# Nanobody replacements against a Frankiaceae MGMT family protein

The starting design is a nanobody (VHH) modelled against an MGMT family protein from Frankiaceae, possibly a single domain of it. All structures and binding effects here are computed rather than measured, so they may be mistaken.

Target: MRIRTGTRIRLGGDEPSPHAAEVLAAVARIPTGKVMTYGDVAEYVGAGTGRTVGAALSRYADDDLPWHRVIRSTGEPNPAAPAEALRRLAAERTPLSA

Starting nanobody: QVQLQESGGGLVQAGGSLRLSCTASGRTFDYLAMGWFRQAPGKEREFVATVGSSGRSTDYADSVKGRFTISRDNAKNTVYLQMNSLKPEDTAVYYCAAKVRFRGFTAENVNYWGQGTQVTVSS

Predicted starting complex, target first:
Amino acid sequence: MRIRTGTRIRLGGDEPSPHAAEVLAAVARIPTGKVMTYGDVAEYVGAGTGRTVGAALSRYADDDLPWHRVIRSTGEPNPAAPAEALRRLAAERTPLSA
Amino acid sequence: QVQLQESGGGLVQAGGSLRLSCTASGRTFDYLAMGWFRQAPGKEREFVATVGSSGRSTDYADSVKGRFTISRDNAKNTVYLQMNSLKPEDTAVYYCAAKVRFRGFTAENVNYWGQGTQVTVSS
Repeated sequence: MRIRTGTRIRLGGDEPSPHAAEVLAAVARIPTGKVMTYGDVAEYVGAGTGRTVGAALSRYADDDLPWHRVIRSTGEPNPAAPAEALRRLAAERTPLSA
Repeated sequence: QVQLQESGGGLVQAGGSLRLSCTASGRTFDYLAMGWFRQAPGKEREFVATVGSSGRSTDYADSVKGRFTISRDNAKNTVYLQMNSLKPEDTAVYYCAAKVRFRGFTAENVNYWGQGTQVTVSS
């Protein structure tokens, strides 16, 4: 006899899956002035896709995590907050094209 | 899984200083927002201070602003609370706390708690 998963309650905050945790840890290590694509992060952690990386960042990244250093393969900034991402990248002197 | 261990509590005279430390075990410290809460006897656990995952963002309870400073050293997986100008009202058990997202850092959304360290400020 097993208790049905849908009847559990969570005490405390939402905890990331193993994949999401690896994504967050990888992104936290991107240096100032450097970037990775969403696909680069997935390749680095050895699992998932650019889409699952984006989902992990959207759900779990705090404002201090350098989520702005993760960019689309087209070179465009994080689509959820492009103006803020560009502001942070510019403040870090990340090379930007016109 | 993160385990948090506080240290640095003790007995101190009013006007004195203490520095609390909280060391996290595990590889995932760098993405966690960290904070301190405290609980005096017969009272609810209350927020003291928080610091974002990179150390850039901080916030403080009004009762400690100007006296307490939170900081973190991600290379050592450690968060600190420097407590200056201590008052008897600061007497409490101090708990290290960690959560995945900075916004809404409340007792209800903490992912990981430490065991607590006693701070006693005598008049």

Numbering runs sequentially along each chain, with no antibody numbering scheme.

In CDR1, Y31 rests on the target helix carrying A21, L24 and A25, while R27 sits near the target's like-charged R29. CDR2 faces an acidic target loop: S53 hydrogen-bonds to D62 and the L65 backbone, and binder residues 54–57 all hydrogen-bond to D64. In CDR3, V100 lies against the target's P16 and Y60, R101 bonds to the backbone of S58 and R59, and N111 and Y112 reach G13 and E15.

Each round modifies the best design so far, called the working design.

## Round 1: N111→H

Computed against the starting design, N111→H in CDR3 is flat for binding. The asparagine hydrogen-bonds to the target's G13 backbone, whereas histidine only brushes D14 and E15. Binder residues R101, F102 and Y112 lose some packing, and F102 gains a backbone hydrogen bond to the target's D62. The G13 bond looks dispensable here, or else compensated. N111 stays.

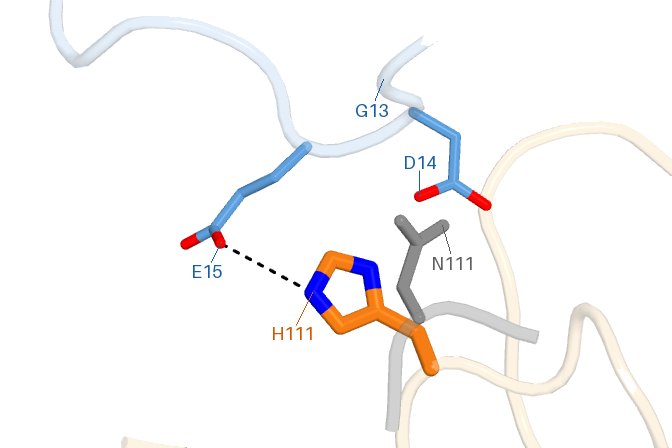
N111→H beside target G13, D14 and E15, with the old side chain gray, the new one orange and target residues blue. Each close-up shows one of several predicted models, with close polar atoms joined by dashes; the text counts only contacts that most of the models share.

## Round 2: S57→D

Per the model, S57→D in CDR2 probably impairs recognition of the target. Serine bonds to the target's D64 through both backbone and side chain. The variant has no reliable pose to inspect, but a likely explanation is that a hydrogen-bond donor has become a carboxylate facing another carboxylate. S57 stays.

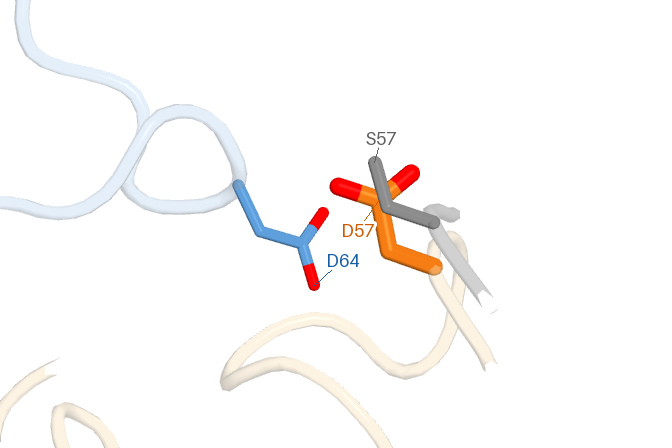
S57→D next to target D64.

## Round 3: E108→D

After E108→D in CDR3, the predicted affinity is about the same. Glutamate only grazes the target's G12, and aspartate grazes G12 and G13. Shortening a peripheral side chain while keeping its charge apparently matters little. The working design keeps E108.

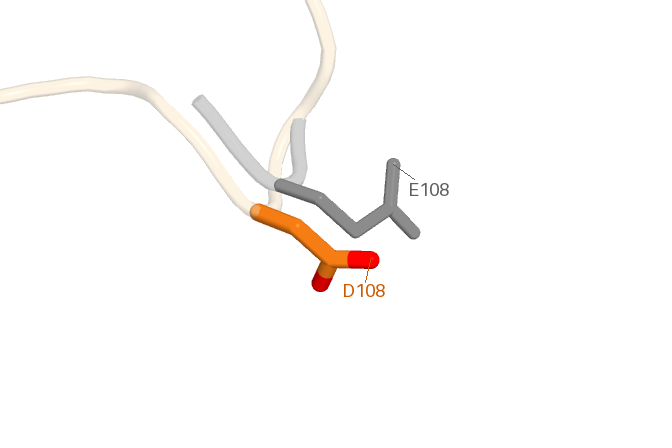
E108→D, with no target residue close enough to be drawn.

## Round 4: S54→H

Relative to the working design, S54→H in CDR2 is predicted to favor complex formation. Serine contacts only the target's D64. Histidine gives up the side-chain bond there but keeps the backbone one, hydrogen-bonds to the backbone of target A28, and packs against A28, D64, L65 and P66.

The imidazole ring offers both a flat packing surface and polar nitrogens, which probably lets it bridge the helix and the acidic loop where serine is too short. H54 is carried forward.

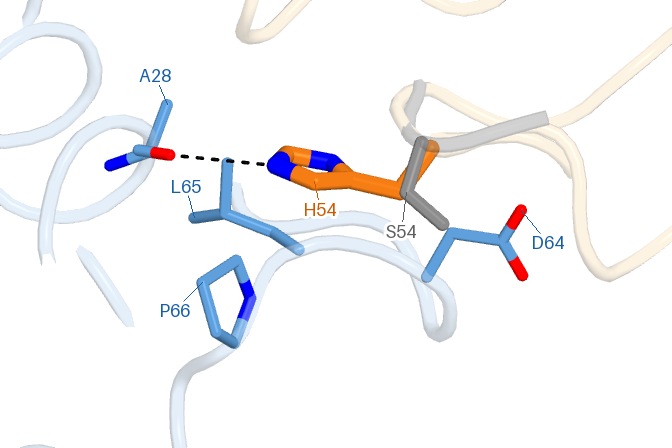
S54→H among target A28, D64, L65 and P66.

## Round 5: R56→I + S57→N + F102→M + Y112→N

With R56→I + S57→N + F102→M + Y112→N in place, the modelled target is engaged far better than by the working design.

In CDR2, I56 keeps arginine's backbone bond and packing with the target's D64 while removing a positive charge near the target's R88. N57 bonds to D64 much as serine does. In CDR3, F102 only skims target D62, whereas M102 bonds to it through the backbone. N112 gives up tyrosine's hydrogen bond to target E15 and has no steady contact. Elsewhere, binder S53 gains packing on D62, and binder R101 gains a bond to the A61 backbone.

Less repulsion and a closer fit around D62 could both contribute, but no single replacement can take the credit. All four are carried forward.

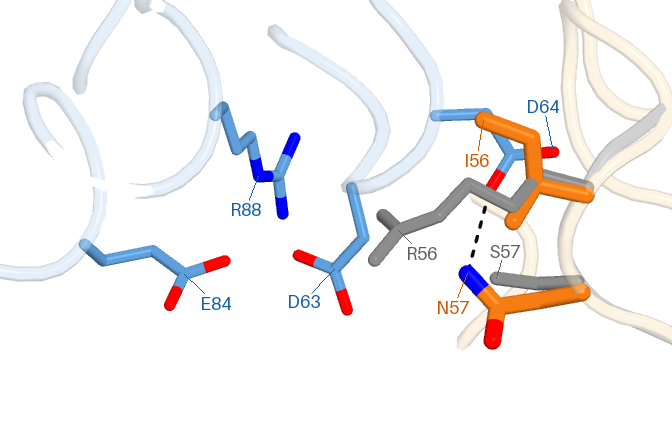
R56→I and S57→N near target D63, D64, E84 and R88.

## Round 6: N57→R

Set against the working design, N57→R computes as flat for binding. Arginine keeps the backbone bond to the target's D64, trades asparagine's side-chain bond for a salt bridge, and packs on D63 and D64. However, it also approaches the target's positive R88, and binder H54 loses its backbone bond to D64. These effects may cancel. Serine, asparagine and arginine can all donate hydrogen bonds to D64, unlike the aspartate of round 2. N57 stays.

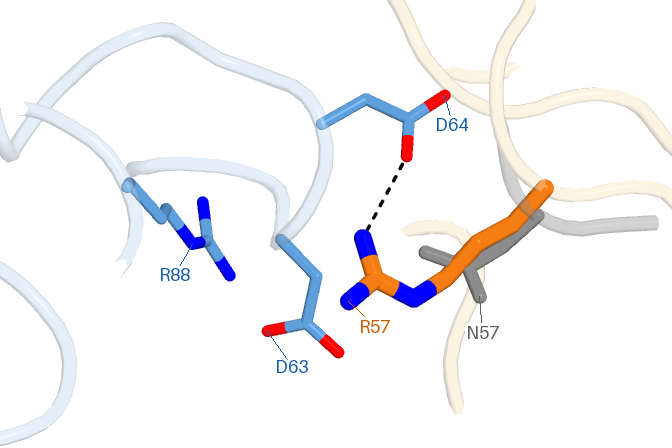
N57→R with target D63, D64 and R88.

## Round 7: H54→S + N57→S + N111→H + N112→Y

The model suggests that H54→S + N57→S + N111→H + N112→Y probably impairs recognition. S54 still touches the target's D64 but loses histidine's reach to A28, L65 and P66, and binder I56 stops packing on D64. S57 preserves the D64 bonds. H111 exchanges the bond to target G13 for packing on D14, and Y112 restores the bond to target E15.

Given round 4, losing H54 is the leading suspect, though it is not isolated here. The working design is unchanged.

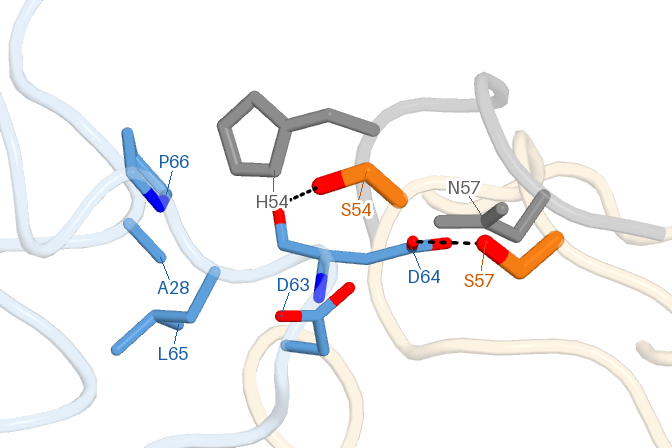
H54→S and N57→S near target A28, D63, D64, L65 and P66.

## Round 8: Y31→R + G55→N + R103→S + N111→V

After Y31→R + G55→N + R103→S + N111→V, the predicted affinity is far lower, and the model cannot place the binder with confidence. In the working design, Y31 covers the target's A21, L24 and A25, G55 bonds to D64, R103 forms a salt bridge with D63, and N111 bonds to G13.

The replacements put charge on a nonpolar patch, add bulk in CDR2 and remove polar partners from CDR3. Any of these could contribute, and none is kept.

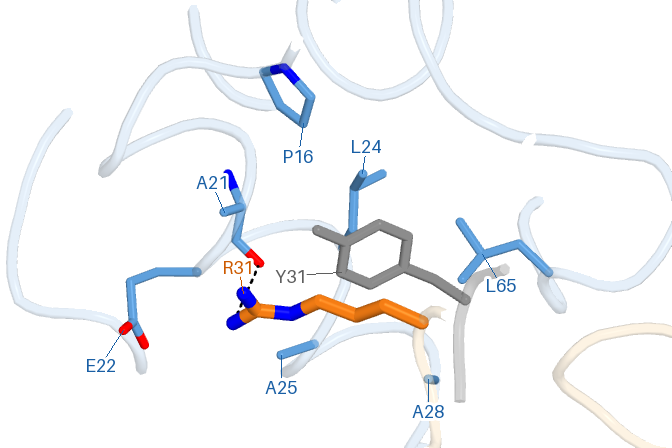
Y31→R against target P16, A21, E22, L24, A25, A28 and L65.

## Round 9: Y31→L + S53→D + E108→L + N109→S

Relative to the working design, Y31→L + S53→D + E108→L + N109→S is predicted to strongly disfavor complex formation. No dependable pose emerges. Leucine is nonpolar but may cover the target helix less well than Y31. Aspartate at 53 replaces a hydroxyl bonded to the target's D62 with a like charge, a plausible source of repulsion.

In CDR3, E108 is marginal and N109 pairs backbone to backbone with target G13, so those replacements look less suspicious, though blame cannot be assigned. All are dropped.

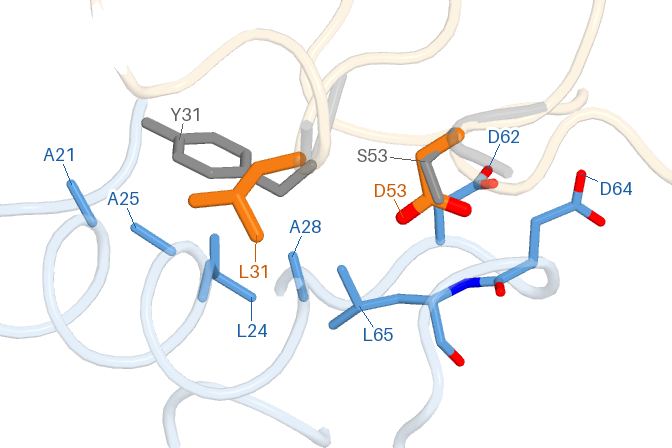
Y31→L and S53→D, laid onto the earlier design's pose, near target A21, L24, A25, D62, D64 and L65.

## Round 10: A33→R + S53→R + I56→H + R101→S

With A33→R + S53→R + I56→H + R101→S in place, predicted engagement is far worse than for the working design, with no trustworthy pose. A33 in CDR1 lightly touches the target's D62, and S53 bonds to it. Arginines there would complement its charge but may not fit.

Histidine also alters the side chain packed on target D64, and serine is probably too short to reproduce R101's bonds to the target backbone at S58, R59 and A61. The effects cannot be separated, and nothing is kept.

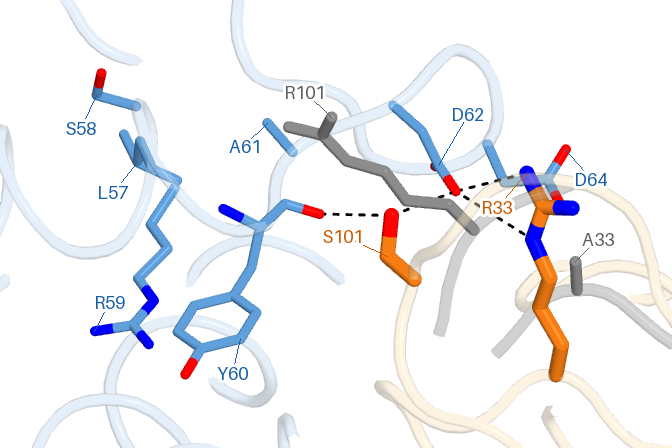
R101→S and A33→R near target L57, S58, R59, Y60, A61, D62 and D64.

## Round 11: G52→R

Computed against the working design, G52→R in CDR2 is strongly negative for binding. Glycine makes only glancing contact with the target's D62 and D64, and the arginine variant has no convincing placement. Despite the attractive charges nearby, a large side chain probably crowds the interface or distorts CDR2. Few contacts need not mean spare room. G52 stays.

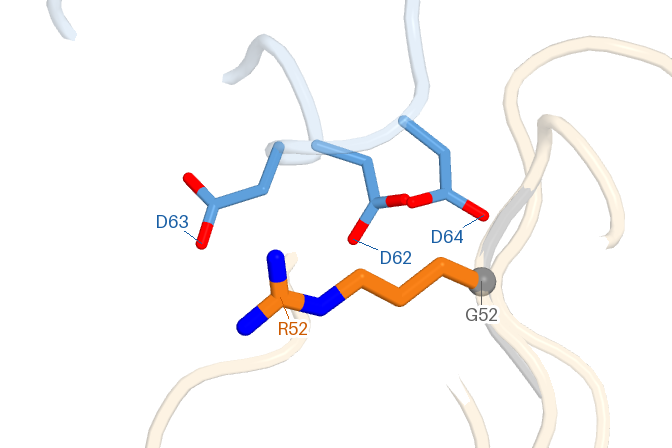
G52→R, laid onto the earlier design's pose, beside target D62, D63 and D64.

## Round 12: T28→Y

Per the model, T28→Y in CDR1 probably enhances recognition. Threonine has no steady target contact. Tyrosine lays its ring on the target's A21 and A25 and hydrogen-bonds to E22, while binder R27 gains a salt bridge with E22.

Alanines leave a shallow nonpolar surface on the helix, which likely suits an aromatic ring with a polar tip for the neighboring glutamate. Y28 is carried forward.

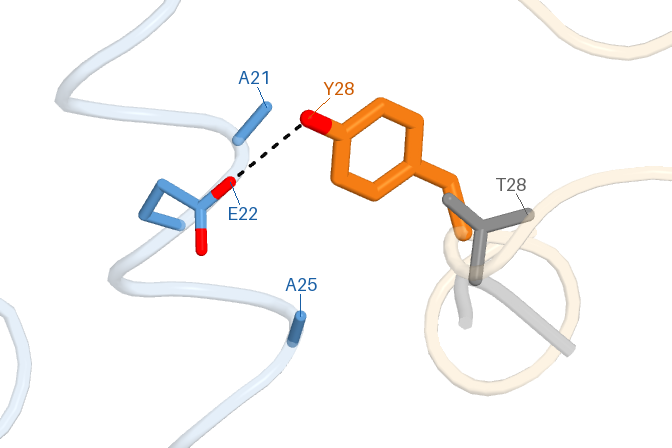
T28→Y against target A21, E22 and A25.

## Round 13: Y28→R + D30→L + G52→Y + V100→I

After Y28→R + D30→L + G52→Y + V100→I, the expected affinity is far lower, and the pose is unresolved. CDR1 gives up the Y28 ring and the charge that lets D30 form a salt bridge with the target's R29. V100, which rests on target P16 and Y60, grows slightly. Position 52 again receives a bulky side chain, which could be enough given round 11, although tyrosine is not tested alone. None is kept.

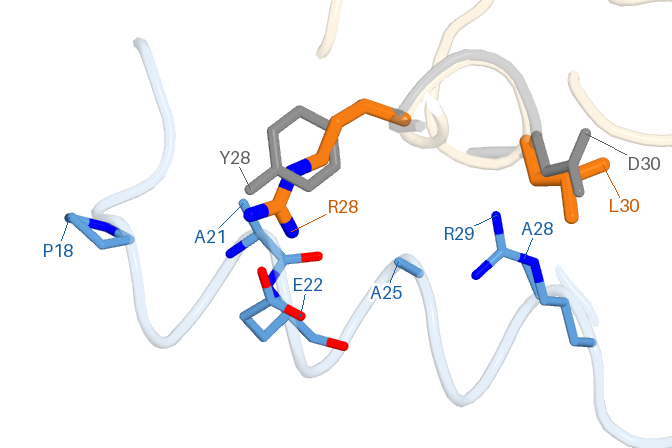
Y28→R and D30→L, laid onto the earlier design's pose, near target P18, A21, E22, A25, A28 and R29.

## Round 14: G52→R + G55→I + E108→H + N111→E

Compared with the working design, G52→R + G55→I + E108→H + N111→E appears in the model to strongly disfavor complex formation, leaving no credible pose. Both CDR2 glycines beside the target's D64 become bulky. E108 only grazes target G12, but N111 now bonds to the G13 and D14 backbone, and glutamate would bring negative charge toward D14 and E15.

Because G52→R alone has a similarly large effect, this round says little about the other replacements. All are dropped.

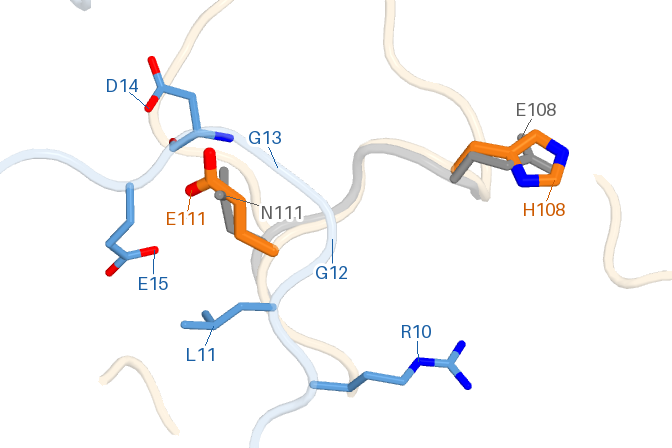
N111→E and E108→H, laid onto the earlier design's pose, beside target residues R10 through E15.

## Round 15: R101→W

With R101→W in CDR3, the target is predicted to be engaged far worse than by the working design. Arginine hydrogen-bonds to the target backbone at S58, R59 and A61 and packs on Y60 and A61. The tryptophan variant cannot be placed reliably.

Backbone carbonyls at the end of a helix are good partners for a flexible, positively charged donor, and a rigid indole probably cannot reproduce that arrangement. R101 stays.

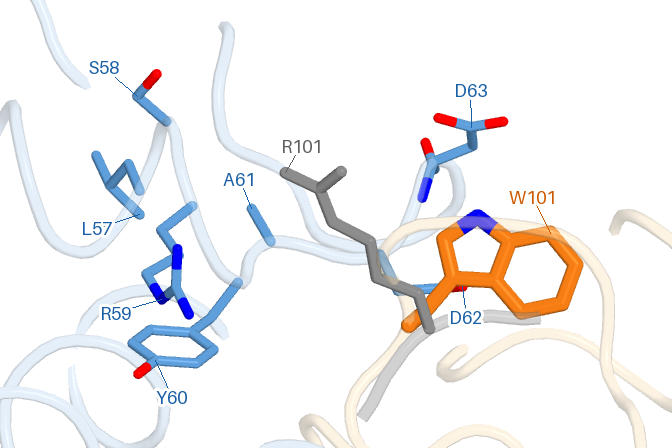
R101→W, laid onto the earlier design's pose, beside target residues L57 through D63.

## Round 16: G55→F

Against the working design, G55→F in CDR2 computes as strongly negative for binding, with no settled pose. Glycine bonds to the target's D64 through its backbone. Phenylalanine could do that in principle, so the cause is more likely crowding or the loss of a loop shape that needs glycine. This also fits the multiple replacements containing N55 or I55. G55 stays.

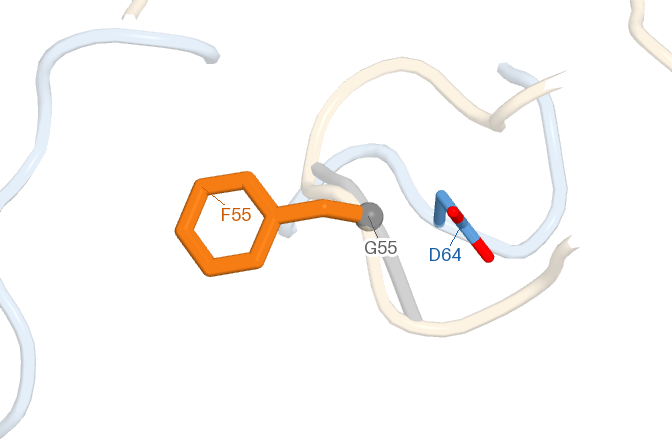
G55→F next to target D64.

## Round 17: I56→N

According to the model, I56→N in CDR2 probably impairs recognition. Asparagine keeps isoleucine's backbone bond and packing with the target's D64 and even adds a side-chain hydrogen bond. The contacts do not explain the decline, but they show that an extra hydrogen bond need not improve the prediction. I56 stays.

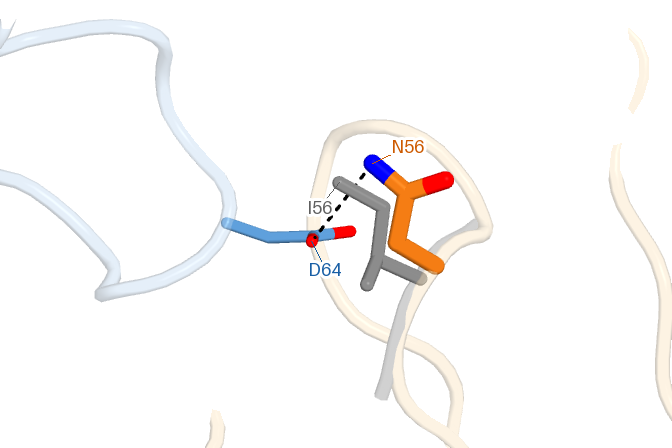
I56→N next to target D64.

## Round 18: Y31→S

After Y31→S in CDR1, the predicted affinity is far lower. Tyrosine covers the target's A21, L24 and A25, while serine reaches only L24. Farther away, binder S53 loses packing on target D62, and binder N111 loses its contacts with target G13.

The ring therefore seems to help seat the whole nanobody, consistent with the multiple replacements containing R31 or L31. Y31 stays.

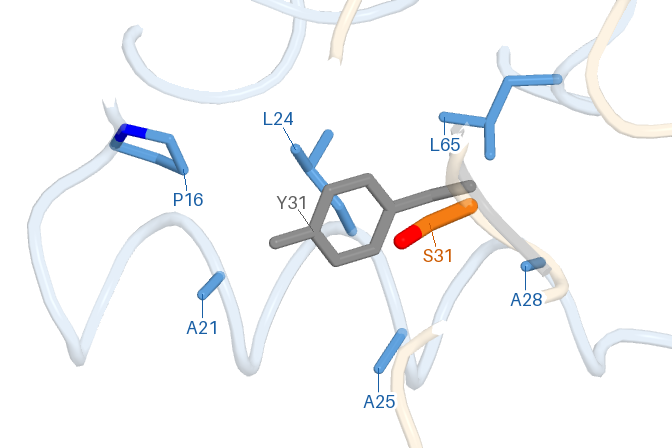
Y31→S against target P16, A21, L24, A25, A28 and L65.

## The final design and what this target wants

The best design comes from round 12 and carries T28→Y + S54→H + R56→I + S57→N + F102→M + Y112→N. Its predicted binding is far better than the starting design's, with moderate confidence in the modelled interface.

Final nanobody: QVQLQESGGGLVQAGGSLRLSCTASGRYFDYLAMGWFRQAPGKEREFVATVGSHGINTDYADSVKGRFTISRDNAKNTVYLQMNSLKPEDTAVYYCAAKVRMRGFTAENVNNWGQGTQVTVSS

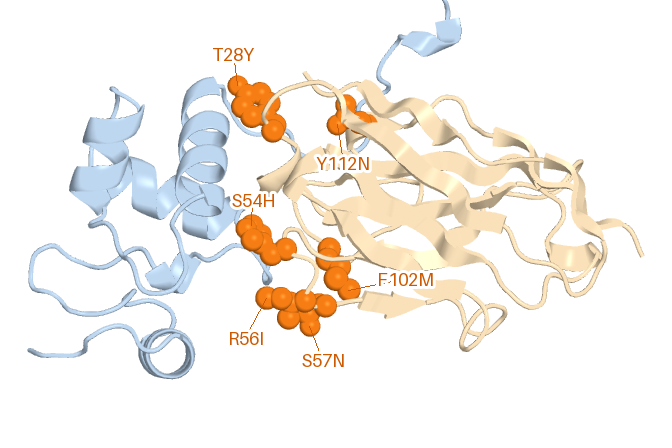
The whole final complex, with the target pale blue, the binder pale orange and side chains that differ from the start as orange spheres.

On the target's A21–A28 helix, the predictions favor aromatic cover from binder Y28 and Y31, with H54 bridging to the acidic loop. Binder R27 and D30 add salt bridges to target E22 and R29, though neither is tested alone.

Around target D62 and D64, they favor a compact CDR2, with glycines at 52 and 55, hydrogen-bond donors such as S53 and N57, and isoleucine over asparagine at 56. In CDR3, they favor arginine at 101 for the target backbone at S58, R59 and A61, while 108 and 111 tolerate the E108→D and N111→H replacements.

The predictions argue against bulk at 52 or 55, an acidic side chain facing D64, a small residue at 31 and tryptophan at 101. Positive charge near the acidic loop brings no automatic gain, probably because space is tight and the target's R88 is close.